# Exploring a nanobody's interface with an Imm33-like protein

The target was an Imm33-like domain-containing protein from Flavobacterium.

Target sequence: MEWNIFEKEQKEICKKYNLEWNSVNENSMLAVNDSLFLNIEPINGLRHNRNGNIEGWYIWSGDEIPHDEENFFKSIHIYHLIDSKPEILKYLGLPVGYRFQIDSKKYEDIWFDEKVANV

Starting nanobody: QVQLQESGGGLVQAGGSLRLSCAASGISISIYELAWYRQTPGKQRERIAIITIGGFTNYVDSVKGRFTISRDDAKNTMYLQMNSLIPEDTAVYYCNLTQVLRRNGPEFWGRGTQVTVSS

Backbone model:
């Protein structure tokens, strides 16, 4: 599947919310938790500044966050999401400081978080 | 039940180095943003260094290039390496953990450790 399709969707989301598109490289990495791949909802994301080859995206599913576990987030290449969770890729163009929450029933919440941005 | 203990402070001559540690118990630091603050008498506490979950770091101008924040999630500890110390660095240093994954995530503070830089 061509990455340009997802970039077009990213630009459409950014336009909808009057935001500049902030591209990601599909060969870069981001952080996910394991429950993302278990069809648990909602899906949540936040974007910090990029660190080298790691985009600043942190993506997890569910309302609960484990209180004590090392390695809650694990890095993967963004291109692995093309087949496993394509529905999140359109949000990856949001600027640093932005967050999203979505589900399979068209719920979509996108907002700016100063604590995420001001690092 | 959550405790943060700073150590490594003390008296040092100008131009010297110190390494501060912040050991956490009762939580895992792996899903927290970690920061060092300092406070001089009569002034507000200021954030001088931060490290995100993904390892992105930022510093105030006055310490940039001299101080390095780091985290060791396996040892549940964060550090501040302080080089080329000057008398203006004299302060009480506090570690801070902030959970940003939830909108109203918890924040924890250490008790502080004194650093005194003599000329």
């Amino acid at each position: 599947m061509e990455w340009n399709i997802f970039e077009k969707e990213q630009k459409e989301i950014c336009k909808k919310y009057n935001l500049e598109w902030n591209s990601v490289n599909e060969n870069s990495m981001l952080a996910v938790n394991d429950s993302l791949f278990l069809n648990i909802e909602p899906i949540n994301g936040l974007r910090h500044n990029r660190n080298g080859n790691i985009e600043g995206w942190y993506i997890w599913s569910g309302d609960e966050i484990p209180h004590d576990e090392e390695n809650f987030f694990k890095s993967i290449h963004i291109y692995h999401l093309i087949d496993s969770k394509p529905e999140i890729l359109k949000y990856l163009g949001l600027p640093v400081g932005y967050r999203f929450q979505i589900d399979s029933k068209k719920y979509e919440d996108i907002w700016f978080d100063e604590k995420v941005a001001n690092v | 039940q959550v405790q943060l203990q700073e150590s490594g402070g003390g008296l040092v001559q100008a131009g010297g180095s110190l390494r501060l540690s912040c050991a956490a118990s009762g939580i895992s630091i792996s899903i927290y943003e970690l920061a060092w603050y300092r406070q001089t008498p009569g002034k507000q506490r200021e954030r001088i260094a931060i490290i995100t979950i993904g390892g992105f770091t930022n510093y105030v101008d006055s310490v940039k290039g001299r101080f390095t924040i780091s985290r060791d999630d396996a040892k549940n500890t964060m550090y501040l390496q302080m080089n080329s110390l000057i008398p203006e660095d004299t302060a009480v240093y506090y570690c801070n953990l902030t959970q940003v994954l939830r909108r109203n995530g918890p924040e924890f503070w250490g008790r502080g450790t004194q650093v005194t830089v003599s000329s």

All structures and outcomes here were computed, and none came from a binding experiment. Residues are numbered sequentially along each chain, not by an antibody scheme.

In the starting model, the binder's CDR2 loop lay against the target's H48, Y58, F73 and terminal V119. CDR3 reached target W60, I65, R99, D109 and W111, while CDR1 met H48 and D68. Each mutant was built on the best design so far, called the template.

## I53Y/F56W

Binder I53 rested on the target's Y58 and F73, and binder F56 on N49 and V119. Compared with the template, I53Y/F56W was predicted to roughly preserve affinity, so the template stayed. Y53 added a hydrogen bond to target H48, while W56 traded target V119 for N51. A gain and a loss may have cancelled.

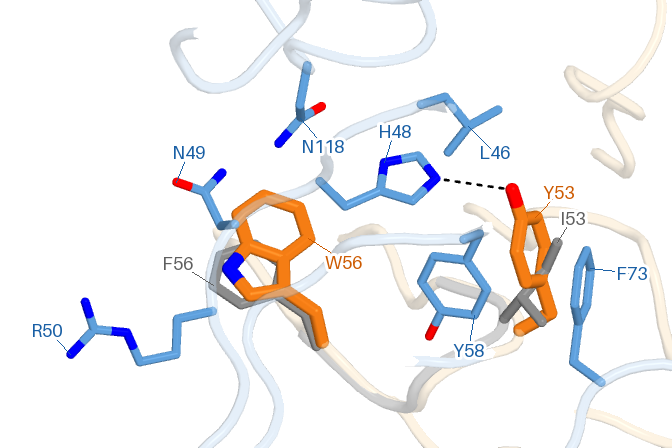
I53Y/F56W near target H48, N49, Y58 and F73, with old side chains gray, new ones orange and target residues blue. Throughout, dashed lines are the polar contacts of just the one model drawn; the text goes by what most predictions agree on, which may be fewer bonds.

## F56H/V100L

Binder F56 became histidine, alongside a change to V100, which touched target K115 and made a backbone hydrogen bond to R99. In the computational screen, F56H/V100L was predicted to weaken binding and was dropped. No reliable pose emerged, so contacts could not explain the loss.

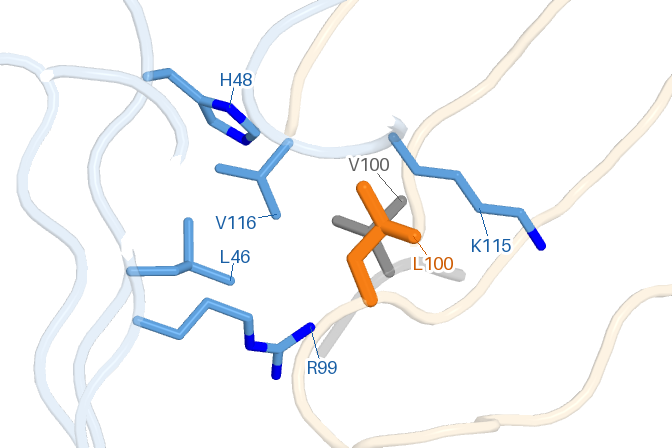
V100L near target L46, R99, K115 and V116.

## I50S/F56E

Binder I50 and F56 both leaned on the target's V119. So here's the deal with I50S/F56E: it was predicted to bind far worse. Its placement was uncertain, but two polar replacements may have left that valine poorly covered.

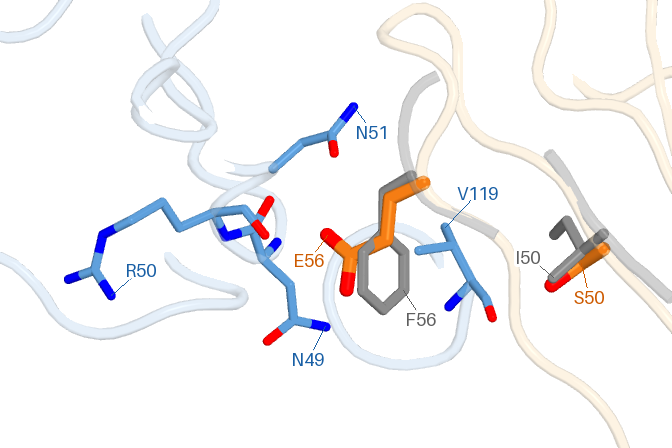
I50S/F56E near target N49, N51 and V119.

## S30L/I53D

Binder S30 only grazed target E69, E70 and N71, while I53 sat against Y58 and F73. After S30L/I53D, predicted affinity was far lower, with no dependable pose. Putting a charged aspartate against aromatic rings was plausibly costly, though the leucine may have contributed.

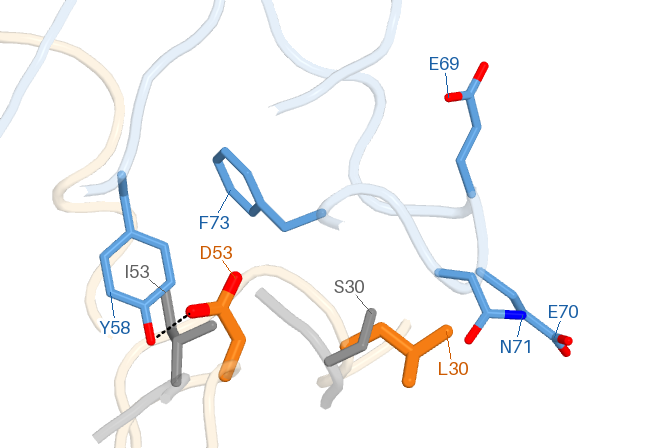
S30L/I53D near target Y58, E69, E70 and F73.

## F56Y/V100L

V100L returned beside target K115, now with tyrosine replacing the binder's F56 against N49 and V119. In the prediction, F56Y/V100L rendered the binder about as potent as the template, which stayed. Y56 kept both contacts, and L100 added target V116. Since only position 56 separated this mutant from F56H/V100L, histidine was the likely problem there.

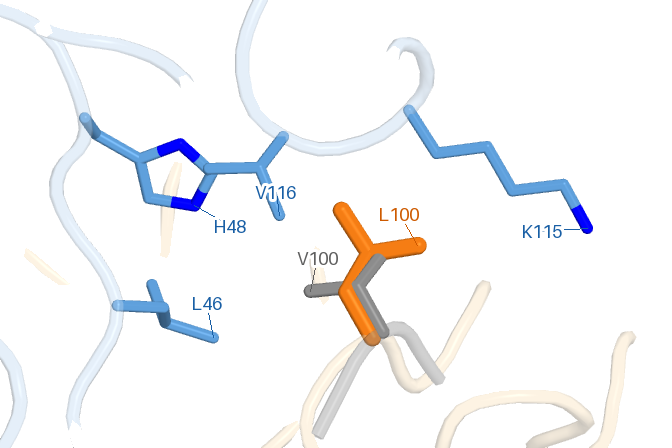
V100L near target H48, K115 and V116.

## S30R/R102I

Binder S30 lay at the edge of the target's acidic loop, and binder R102 only brushed target I65 and R99. Compared with the template, S30R/R102I was predicted to enhance affinity greatly, and it became the new template.

R30 formed a salt bridge with target D68 and lay along E70, while I102 settled against target E64 and I65. Binder S28 also gained a hydrogen bond to D68, although binder N58 and L101 lost theirs to V119 and R99. The pair probably worked by putting positive charge beside acids and a hydrophobic group beside I65, but neither mutation was tested alone.

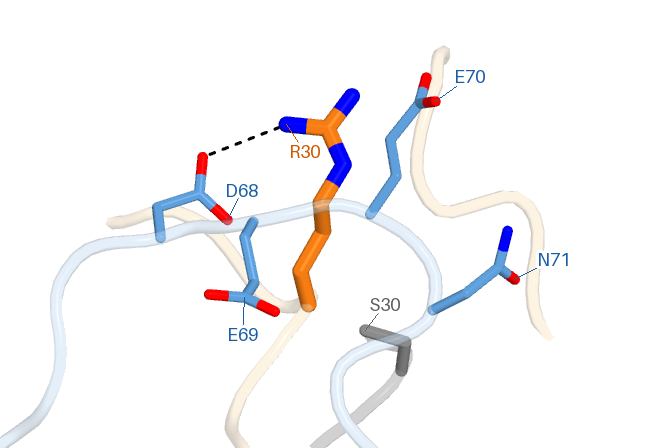
S30R near target D68, E69 and E70.

## I50P/F56Q

In the new template, binder I50 touched target V119, and F56 lay on target N51 and I54. The screen predicted that I50P/F56Q would strengthen binding, and both mutations were carried forward.

P50 kept the V119 contact, and Q56 hydrogen-bonded to the backbone of target N49 and V119. The binder's framework R47 picked up target K115, while T52 lost a hydrogen bond to Y58. Glutamine's amide can donate hydrogen bonds, unlike the charged glutamate tried earlier, and proline offers more nonpolar surface than serine. Either could help explain the contrast with I50S/F56E.

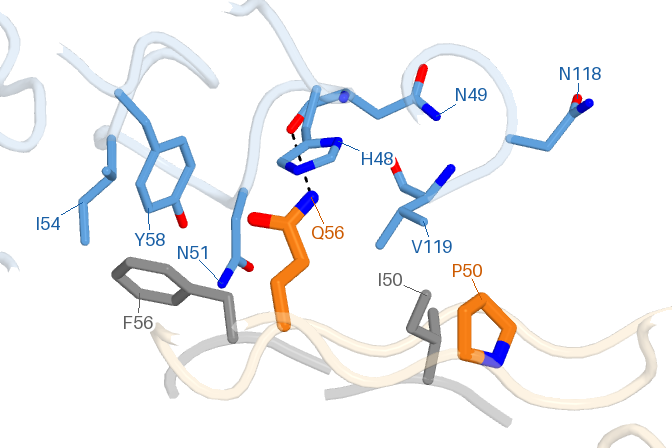
I50P/F56Q near target N49, N51, I54 and V119.

## E33N/I102T

Binder E33 hydrogen-bonded to target H48, and I102 rested on E64 and I65. The verdict on E33N/I102T: it was predicted to bind far worse. There was no trustworthy pose, but asparagine may have fallen short of H48, and threonine would offer I65 less hydrophobic surface.

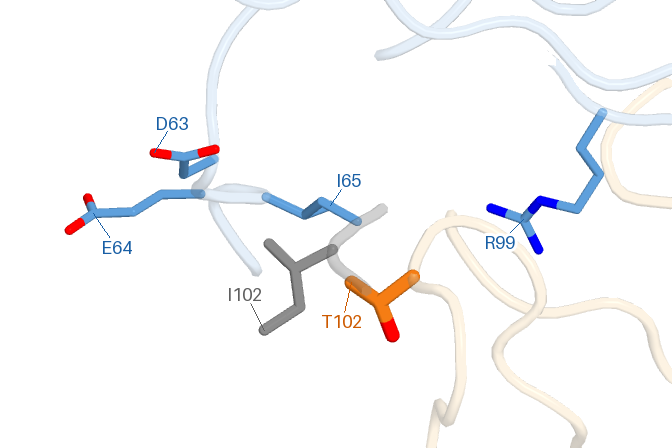
I102T near target D63, E64 and I65.

## Q99M/R103F

Binder Q99 touched target I65, while R103 formed a salt bridge with target D109 and lay on W111. After Q99M/R103F, computed affinity was far lower. The complex could not be modelled confidently, though phenylalanine's inability to form that salt bridge was a likely factor.

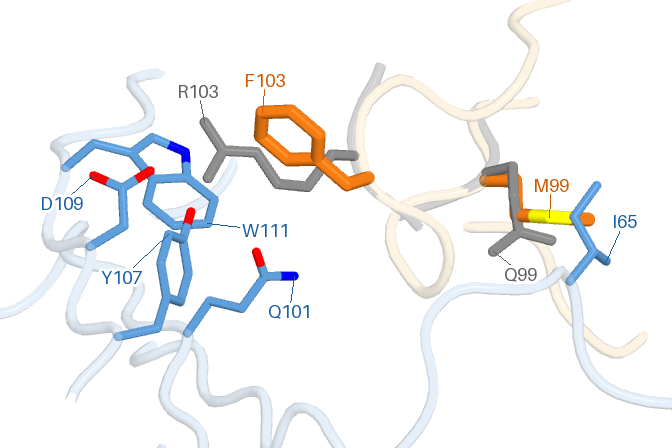
Q99M/R103F, laid onto the template's pose, near target I65, D109 and W111.

## N58E/L101F

Binder N58 hydrogen-bonded to the backbone of target N118, and L101 nestled among target W60, P66, F72 and F73. By prediction, N58E/L101F rendered the binder far less potent. With no convincing pose, both crowding by the ring and an acid near the target's C-terminus remained possible causes.

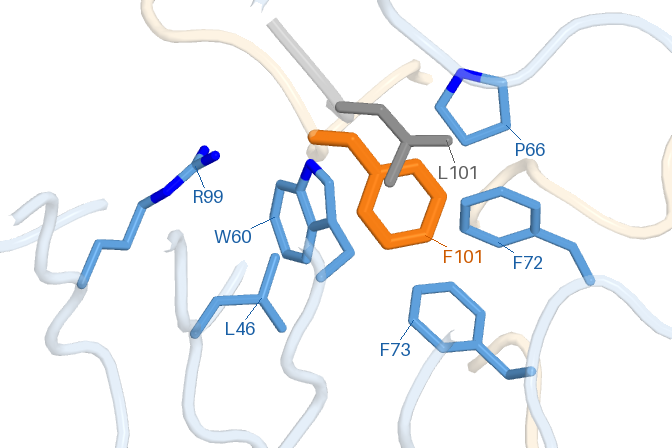
L101F among target W60, P66, F72 and F73.

## Q99D/I102V

Binder Q99 and I102 both contacted target I65, with I102 also reaching E64. Compared with the template, Q99D/I102V was predicted to reduce affinity sharply, and its pose was unresolved. Aspartate may have been repelled by this acidic target loop, and the shorter valine may have packed less well.

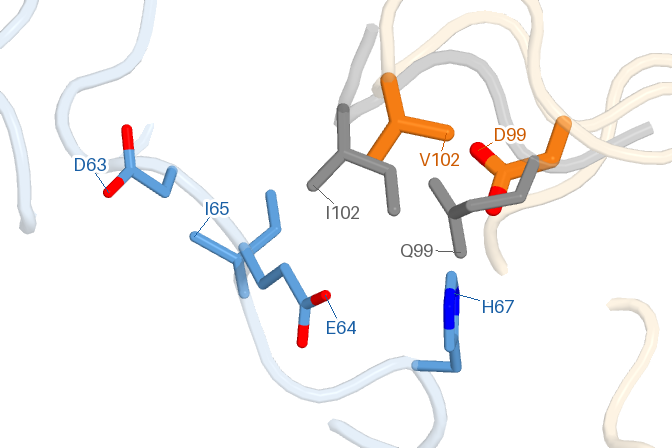
Q99D/I102V near target D63, E64, I65 and H67.

## N58L/L101F

L101F was tried again in the target's aromatic pocket, with leucine replacing binder N58 beside N118 and V119. In the screen, N58L/L101F was predicted to weaken binding greatly.

L58 kept its packing but lost the hydrogen bond. F101 reached target L46, Y58 and I65, giving up P66, F72 and the backbone bond to W60. Binder S28 and R30 also lost their bonds to D68, suggesting that the binder had shifted.

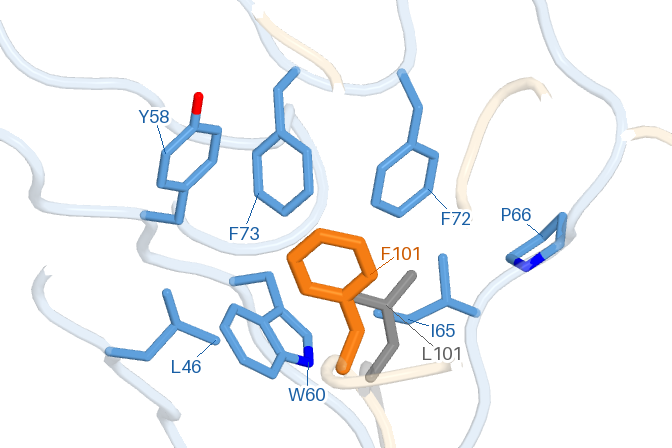
L101F among target L46, Y58, W60, I65 and F73.

## G54T/T98Y

Binder G54 made only glancing contact with target Y58, as did binder T98 with K115. Here's how G54T/T98Y came out: it was predicted to bind better, and it became the template.

T54 hydrogen-bonded to target Y58 and packed against it and F73. Y98 hydrogen-bonded to target R99 and D113 and lay against K115. Elsewhere, binder T52 regained its bond to Y58, though a few other contacts were lost. Both larger side chains appeared to fill spare room while finding polar partners, so the credit could not be divided.

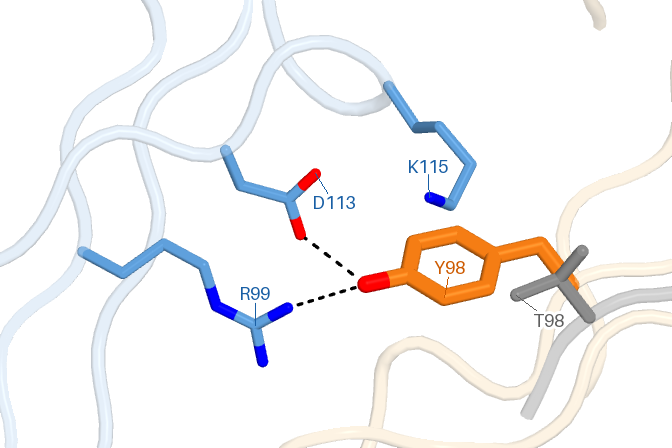
T98Y near target R99, D113 and K115.

## L101I/R103W

Binder L101 occupied the pocket by target W60, and R103 engaged D109 and W111. After L101I/R103W, modelled affinity was far lower. I101 kept leucine's partners and W103 still touched W111, but the salt bridge was gone, as was binder Y98's bond to target R99. Together with Q99M/R103F, this suggested that the charge at 103 mattered, although neither mutant isolated it.

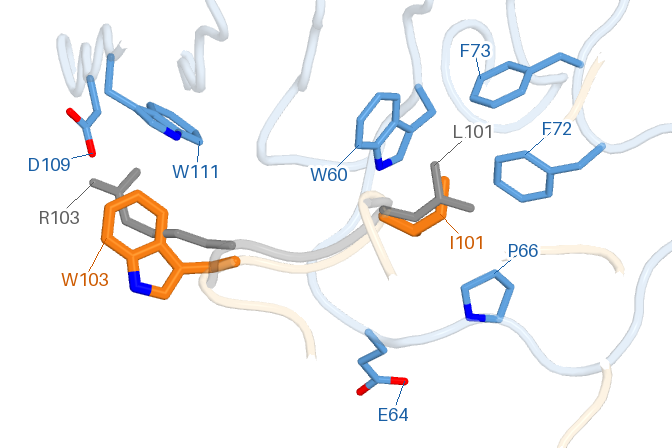
L101I/R103W near target W60, F73, D109 and W111.

## E33D/T52H

Binder E33 hydrogen-bonded to target H48, while T52 bonded to Y58 and touched H48 and V119. In the model, E33D/T52H rendered the binder far less potent. The shorter D33 hardly reached H48. H52 bonded to that histidine instead but lost the bond to Y58, so reach at 33 and compactness at 52 may both have mattered.

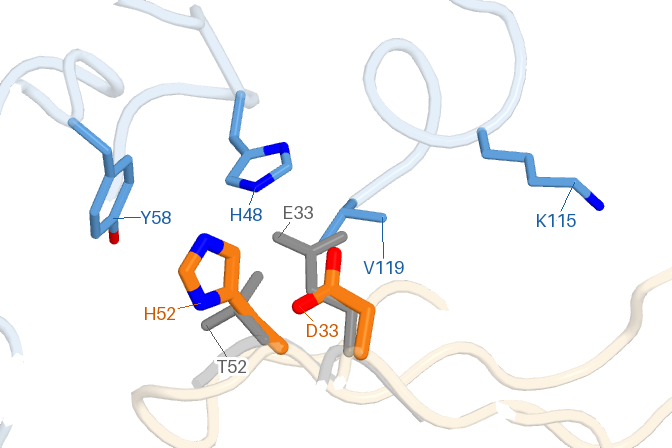
E33D/T52H near target H48, Y58 and V119.

## R30N/T52M

Binder R30 spanned target D68, E69 and E70, and T52 sat among H48, Y58 and V119. Compared with the template, R30N/T52M was predicted to reduce affinity steeply. N30 reached only D68, with a hydrogen bond in place of the salt bridge. M52 lost the bond to Y58 and the contact with V119. Either set of losses could have driven the decline.

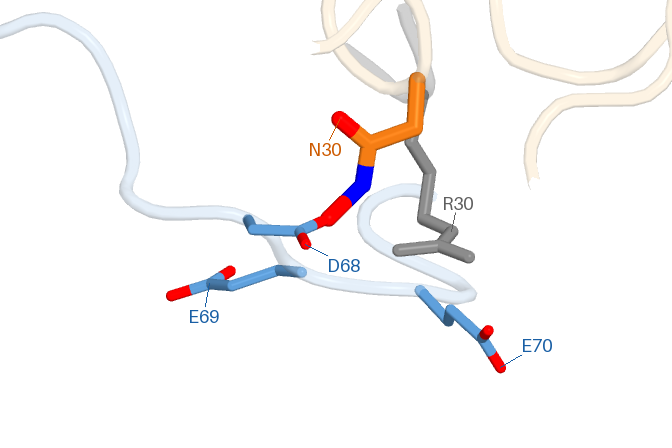
R30N near target D68, E69 and E70.

## T54G/Q56F

This mutant restored two starting residues, replacing binder T54, bonded to target Y58, and Q56, bonded to the backbone of N49 and V119. The screen predicted that T54G/Q56F would weaken binding, so the template stayed. G54 made no lasting contact, and F56 lay on target N51 and I54. That packing apparently did not repay the lost hydrogen bonds.

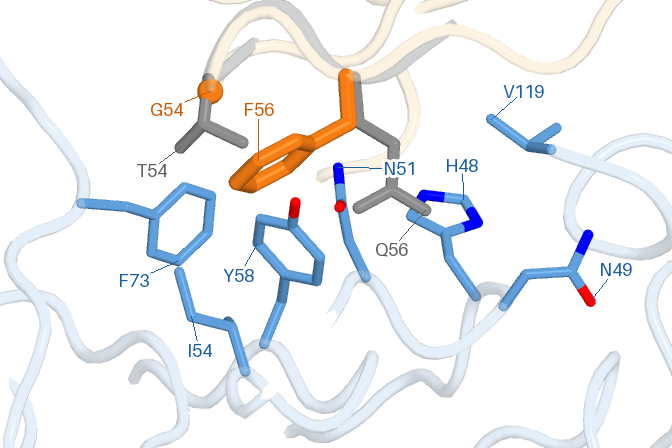
T54G/Q56F near target N49, N51, I54, Y58 and V119.

## The resulting design

The best design carried S30R/I50P/G54T/F56Q/T98Y/R102I. It was predicted to bind far better than the starting nanobody, and its interface was modelled with confidence.

Final sequence: QVQLQESGGGLVQAGGSLRLSCAASGISIRIYELAWYRQTPGKQRERIAPITITGQTNYVDSVKGRFTISRDDAKNTMYLQMNSLIPEDTAVYYCNLYQVLIRNGPEFWGRGTQVTVSS

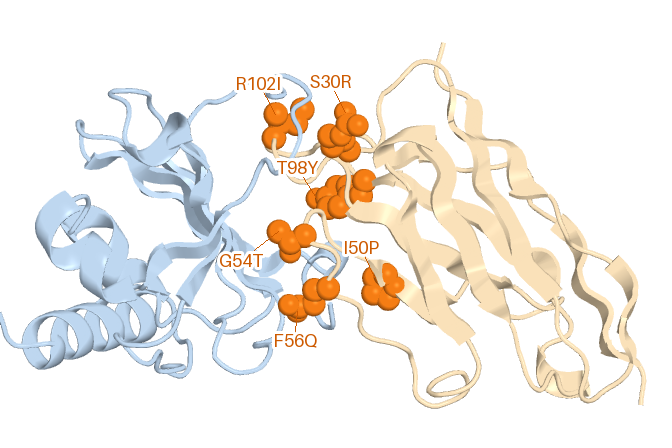
The final complex, with the target pale blue, the binder pale orange and side chains that differ from the start as orange spheres.

## What this target wants from a binder

Because the mutations came in pairs, preferences at single positions are inferences. The predictions favored positive charge facing the target's acids, with binder R30 at D68 and R103 at D109. They also favored aliphatic side chains in CDR3: leucine at 101 in the pocket of target W60, P66, F72 and F73, and isoleucine at 102 against I65.

Elsewhere, they favored hydrogen-bonding groups of suitable length: binder E33 for target H48, threonines at 52 and 54 for target Y58, amides at 56 and 58 for the target's backbone, and tyrosine at 98 for target R99 and D113. Nonpolar surface suited binder position 50 against V119 and position 53 against F73.

The predictions disfavored pairs that introduced acids at binder positions 53, 56, 58 or 99, removed the arginine at 30 or 103, shortened 33 or 102, enlarged 52, or replaced leucine at 101. Extra bulk looked most useful where the old residue had scarcely reached the target and the new one found a chemically matched partner.